Substitutions in a minibinder against a DUF1653 domain-containing protein

Target, a DUF1653 domain-containing protein from Alphaproteobacteria (possibly one domain of it): MLDAKPAAFQEPCSLIGSWRRFGSAGPVYEIVGVTEPKAADRPQMRIRVLETGEELDYPLTDLLEDPAEG

Starting design, an 89-residue minibinder: SQEAREAAEEEKMNPAQLARLLQKLFAKILALLEKIEVAIRRVAASGSDGDRRELRMLQNMLAKVIRSFIRAHKAFKRKRREEAAAAQQ

Structure prediction before any mutation:
């Protein structure tokens, strides 16, 4: 029986606690949760901007394109 | 609102223009962080209401500029993807 979820797949929950930047030269944010999708919305993650503490929803596709920090 | 006007202007920009906007916004973020550091030390030294109001104003400005950065960053990624898709035709 094959494991259907290899570690190379980035499950949204496994991202929680990691840091990324909004681009190579942008502010740092922490991934703090998964946002439950509403209707036909694209998947989103809850993030916290480190410099301000502000939390917001942020598209998973944009998050995965952002570089890891730290 | 100012945010709606900024978003409308960004929709007219190509990815190169958005990249330059992002550089300008990040430079402003860094400058505000330096001013906030100074303002924090002033509040610690004096405790005056004026220094506390300035710190709060700078923190509010930082939050607004960071929100603008994030909006422009998402627009940049979207438009870069759109350019790549158009080039495949």
């Amino acid at each position: 029986m094959l494991d259907a979820k290899p570690a190379a797949f980035q499950e949204p929950c496994s991202l929680i606690g990691s840091w990324r930047r909004f681009g190579s030269a942008g502010p740092v944010y922490e991934i703090v949760g998964v946002t439950e999708p509403k209707a036909a919305d694209r998947p989103q993650m809850r993030i916290r901007v480190l410099e301000t503490g502000e939390e917001l929803d942020y598209p998973l596709t944009d998050l995965l394109e952002d570089p890891a920090e730290g | 609102s100012q945010e709606a006007r900024e978003a409308a202007e960004e929709e007219k920009m190509n990815p190169a223009q958005l990249a330059r906007l992002l550089q300008k916004l990040f430079a402003k973020i860094l400058a505000l962080l330096e001013k906030i550091e100074v303002a924090i030390r002033r509040v610690a030294a004096s405790g005056s209401d004026g220094d506390r109001r300035e710190l709060r104003m700078l923190q509010n400005m930082l939050a607004k500029v960071i929100r603008s950065f994030i909006r422009a960053h998402k627009a940049f990624k979207r438009k870069r993807r759109e350019e790549a898709a158009a080039a495949q035709q």

The site on the target combines a largely nonpolar patch (Phe22, Gly26, Pro27, Val49, Leu56, Tyr58) with the acidic residues Glu51, Glu54, Asp62, Glu65 and Asp66. The binder meets it mainly through helix 3, with additional contacts from helix 2. All structures and outcomes here come from comparing computed models of the complex, and none is measured.

Trial 1, Ile66→Leu, is predicted to be strongly deleterious. Ile66, in binder helix 3, rests against target Val49, whereas the leucine variant cannot be placed on the target with confidence. The two side chains have the same size and similar hydrophobicity, which suggests that shape matters here. The starting design remains the running best.

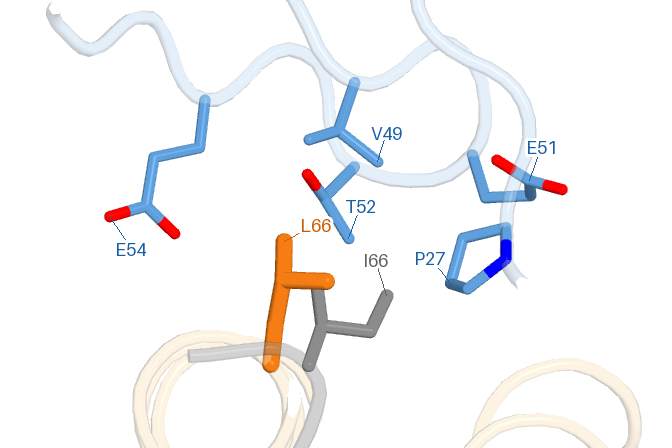
Ile66→Leu, with the old side chain in gray, the new one in orange, and target Pro27, Val49, Glu51, Thr52 and Glu54 in blue. These views use one predicted model apiece and draw its polar contacts as dashes; the text goes by what most predictions agree on, which may be fewer bonds.

In trial 2, Leu33→Gly underperforms in silico. Leu33, in binder helix 2, lies against target Glu51, and glycine keeps no stable contact. Losing that packing probably accounts for the cost in this background.

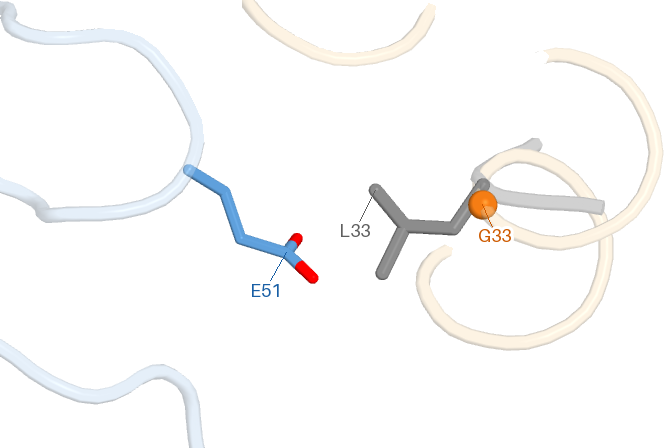
Leu33→Gly beside target Glu51.

Trial 3 makes Ile29→Arg in helix 2 and is predicted to improve binding. Isoleucine touches only target Pro27. Arginine keeps that contact, donates a hydrogen bond to the backbone of target Ala25, and lies against target Glu51 in a salt bridge. These polar interactions appear to outweigh binder Phe26 losing touch with target Gly26 and Pro27. The variant becomes the running best.

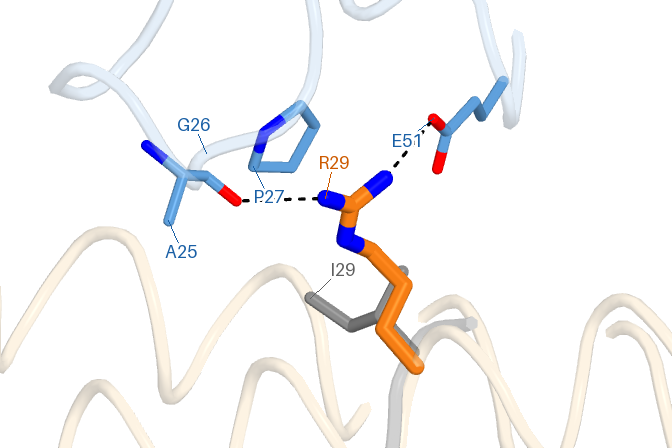
Ile29→Arg with target Ala25, Gly26, Pro27 and Glu51.

Trial 4, Arg67→Ala, gives a large predicted loss. From helix 3, Arg67 forms a salt bridge with target Glu54. Alanine is short and uncharged and holds no lasting contact, so the charge pair is likely an important anchor.

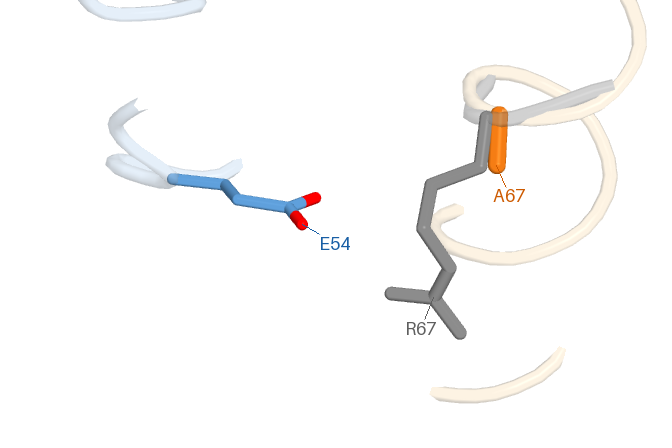
Arg67→Ala near target Glu54.

In trial 5, Ile66→Lys is predicted to impair binding severely. In the running best, Ile66 nestles among target Pro27, Val49 and Glu51; with lysine, no reliable binding arrangement emerges. Despite the nearby glutamate, a long charged side chain seems unable to replace compact nonpolar packing.

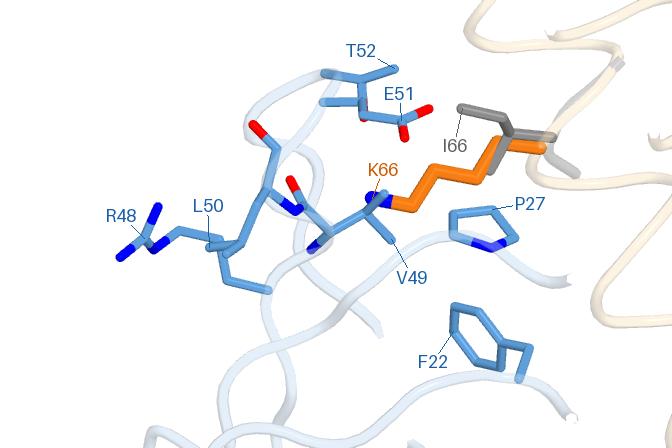
Ile66→Lys laid onto the earlier design's pose, with target residues including Pro27, Val49 and Glu51.

Trial 6, Lys77→Leu in helix 3, is predicted to be beneficial. Lysine lies against target Asp62, hydrogen bonds to its backbone and forms a salt bridge with target Asp66. Leucine retains only the packing against Asp62. The contacts alone do not explain the gain, though leucine's strong preference for helices may contribute. Leu77 is carried forward with Arg29 in the running best.

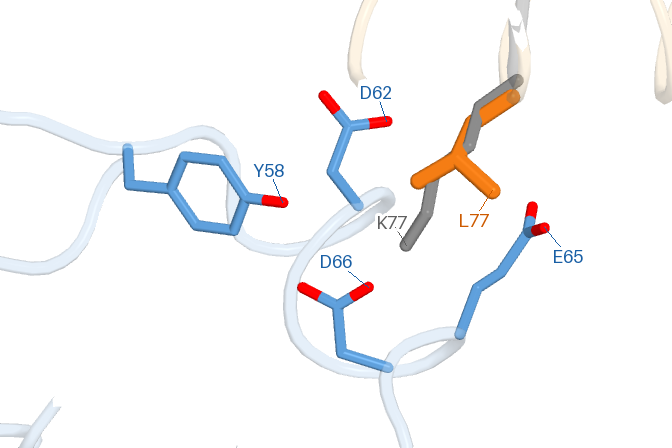
Lys77→Leu with target Tyr58, Asp62, Glu65 and Asp66.

Trial 7 makes His73→Tyr, a predicted loss. His73, in helix 3, sits against target Phe22 and hydrogen bonds to target Asp66 and the backbone of target Gly23. Tyrosine preserves these interactions and adds packing on Gly23 and Asp66, so no missing contact accounts for the result. The longer side chain may simply fit less comfortably.

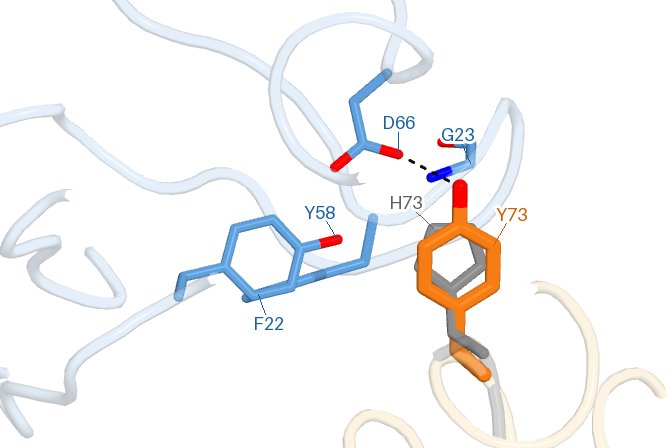
His73→Tyr among target Phe22, Gly23, Tyr58 and Asp66.

In trial 8, Arg67→Tyr underperforms by a wide margin in silico. Tyrosine cannot reproduce arginine's salt bridge to target Glu54, and the binder's placement becomes uncertain. Taken with the alanine variant, this suggests that bulk is no substitute for positive charge here.

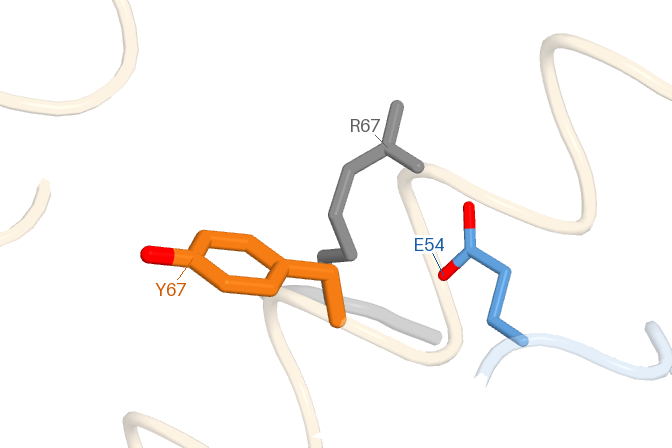
Arg67→Tyr laid onto the earlier design's pose, near target Glu54.

Trial 9, Lys74→Met, is predicted to be neutral. Both side chains reach from helix 3 to lie along target Tyr58 and Pro59. Lysine probably contributes through its hydrocarbon stem, which methionine can mimic, more than through its charge. The running best keeps Lys74.

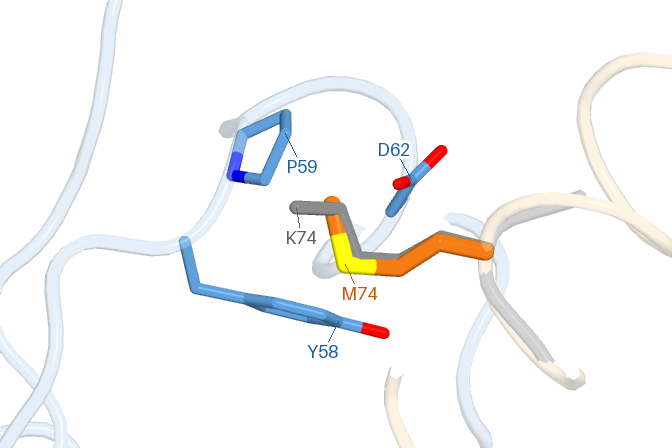
Lys74→Met with target Tyr58, Pro59 and Asp62.

Phe69→Tyr, in trial 10, is predicted to be harmless. At this helix 3 position, either ring covers target Phe22, Gly26 and Pro27. The added hydroxyl finds no hydrogen-bond partner on the target, and the substitution is not carried forward.

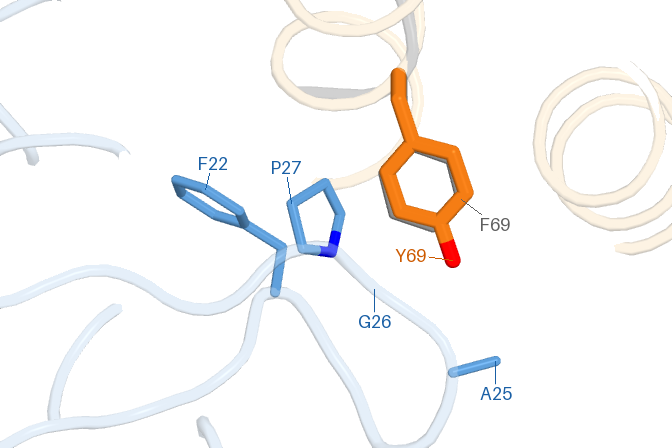
Phe69→Tyr with target Phe22, Ala25, Gly26 and Pro27.

Trial 11 makes His73→Trp and is predicted to be harmful. Tryptophan keeps the packing on target Phe22 and the hydrogen bond to target Asp66. It also touches target Gly23, but trades histidine's bond to that backbone for one to target Tyr58. Since tyrosine keeps the backbone bond and also loses ground, excess size is the more plausible shared cause.

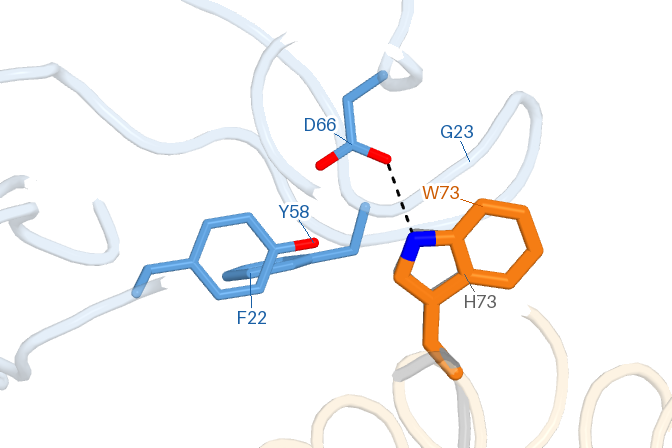
His73→Trp among target Phe22, Gly23, Tyr58 and Asp66.

In trial 12, Ile66→Trp brings a large predicted loss. Isoleucine here fits against target Pro27 and Glu51, while the tryptophan variant yields no dependable pose. The indole is probably too bulky to let helix 3 seat against the target.

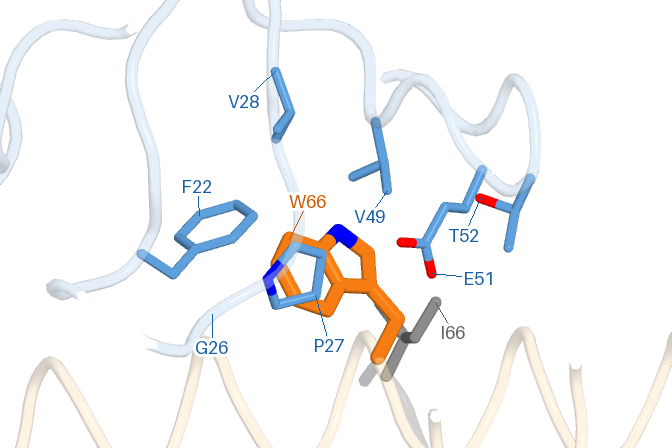
Ile66→Trp laid onto the earlier design's pose, with target residues including Phe22, Pro27, Val49 and Glu51.

Trial 13 repeats Ile66→Leu, now alongside Arg29 and Leu77, and is predicted to be strongly deleterious. The binder shifts position, and leucine makes no consistent contact where isoleucine meets target Pro27 and Glu51. The gains elsewhere do not compensate, which strengthens the inference that isoleucine's branching close to the backbone suits this spot.

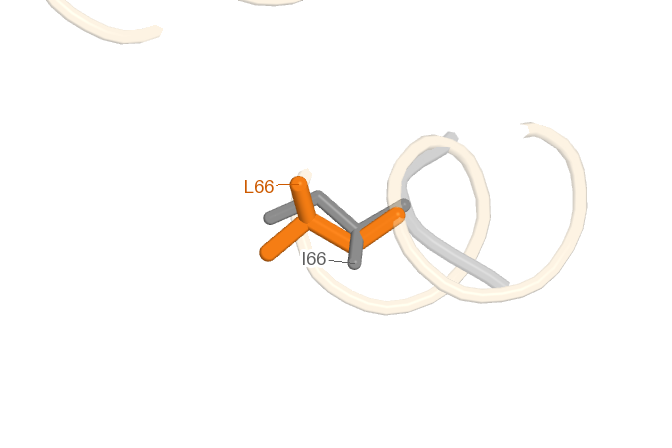
Ile66→Leu with the old binder laid onto the new pose and no target residue close enough to be drawn.

Trial 14, Phe26→Met in helix 2, leaves predicted binding about the same. Phenylalanine touches target Ala25, and methionine touches target Gly26 instead. Binder Ile66 gains contact with target Thr52, while binder Arg29 loses its hydrogen bond to the Ala25 backbone. These changes may offset one another, and Phe26 stays.

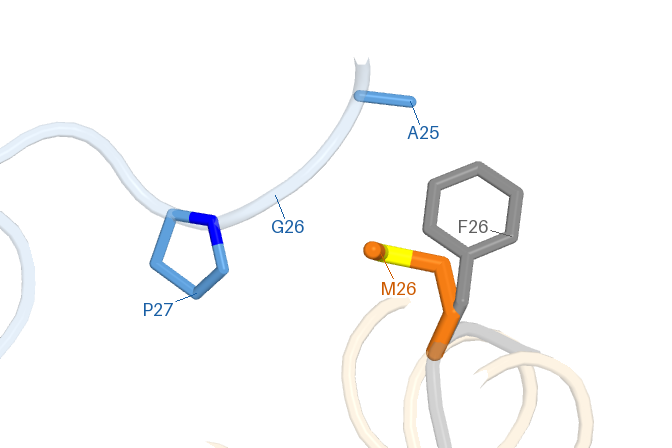
Phe26→Met with target Ala25, Gly26 and Pro27.

Trial 15 repeats Leu33→Gly on the running best and is predicted to be neutral. Leu33 now only grazes target Glu51. Glycine makes no stable contact, and binder Leu62 picks up packing on Glu51. The contrast with trial 2 may arise because binder Arg29 now engages that glutamate, although the two backgrounds also differ at position 77. Leu33 is retained.

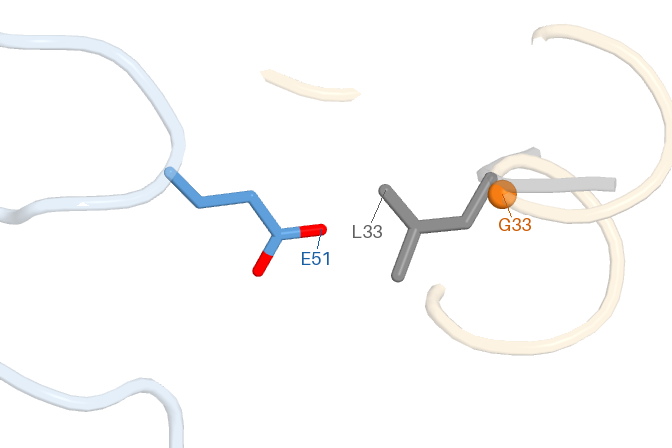
Leu33→Gly beside target Glu51.

In trial 16, Phe69→Trp performs on a par with the running best in silico. Tryptophan covers target Phe22, Gly26 and Pro27 as phenylalanine does, extends to target Ala25, and hydrogen bonds to the Phe22 backbone. The extra contacts bring no clear advantage, suggesting that a phenyl ring already supplies what this patch needs. Phe69 stays.

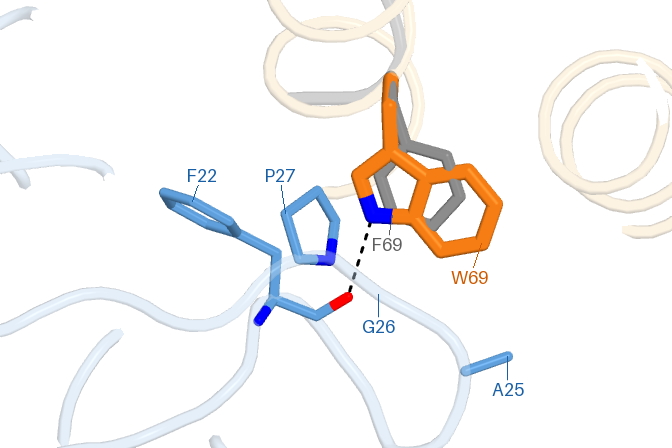
Phe69→Trp with target Phe22, Ala25, Gly26 and Pro27.

Trial 17, Ile70→Pro, is predicted to impair binding severely. Ile70 sits against target Phe22 and Leu56, and the proline variant has no trustworthy placement. Proline lacks the backbone amide hydrogen that a helix relies on, so it likely distorts helix 3 as well as disturbing that nonpolar packing.

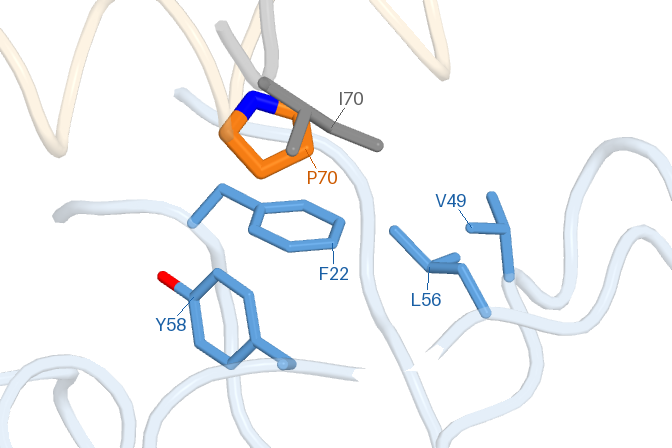
Ile70→Pro laid onto the earlier design's pose, with target Phe22, Val49, Leu56 and Tyr58.

The best design overall carries Ile29→Arg/Lys77→Leu. It far outperforms the starting design in silico, and its interface is modelled with confidence.

Final sequence: SQEAREAAEEEKMNPAQLARLLQKLFAKRLALLEKIEVAIRRVAASGSDGDRRELRMLQNMLAKVIRSFIRAHKAFLRKRREEAAAAQQ

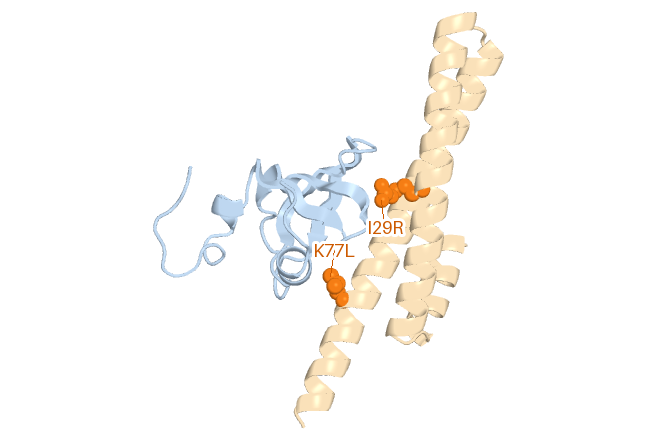
The whole final complex, with the target in pale blue, the binder in pale orange, and binder Arg29 and Leu77 as orange spheres.

Against this target, the predictions favor an unbroken helix 3 with a closely fitted nonpolar center. Binder position 66 prefers isoleucine, next to target Pro27 and Glu51. Binder Ile70 covers target Phe22 and Leu56, though it is compared only with proline. Position 69 accepts phenylalanine, tyrosine or tryptophan, whereas position 73 does best with the compact histidine that bonds to target Gly23 and Asp66.

Around that center, the predictions favor arginine at binder positions 29 and 67, paired with target Glu51 and Glu54. Binder Arg80 and Arg81 also form modelled salt bridges with target Glu65, and Arg81 with target Asp62, but neither is varied. Positive charge is not needed everywhere: position 77 prefers leucine to lysine, and 74 tolerates methionine. On helix 2, position 26 also accepts methionine, and the side chain at 33 appears dispensable in the improved design. The changes to avoid are leucine, lysine or tryptophan at 66, loss of the charge at 67, larger rings at 73 and proline at 70.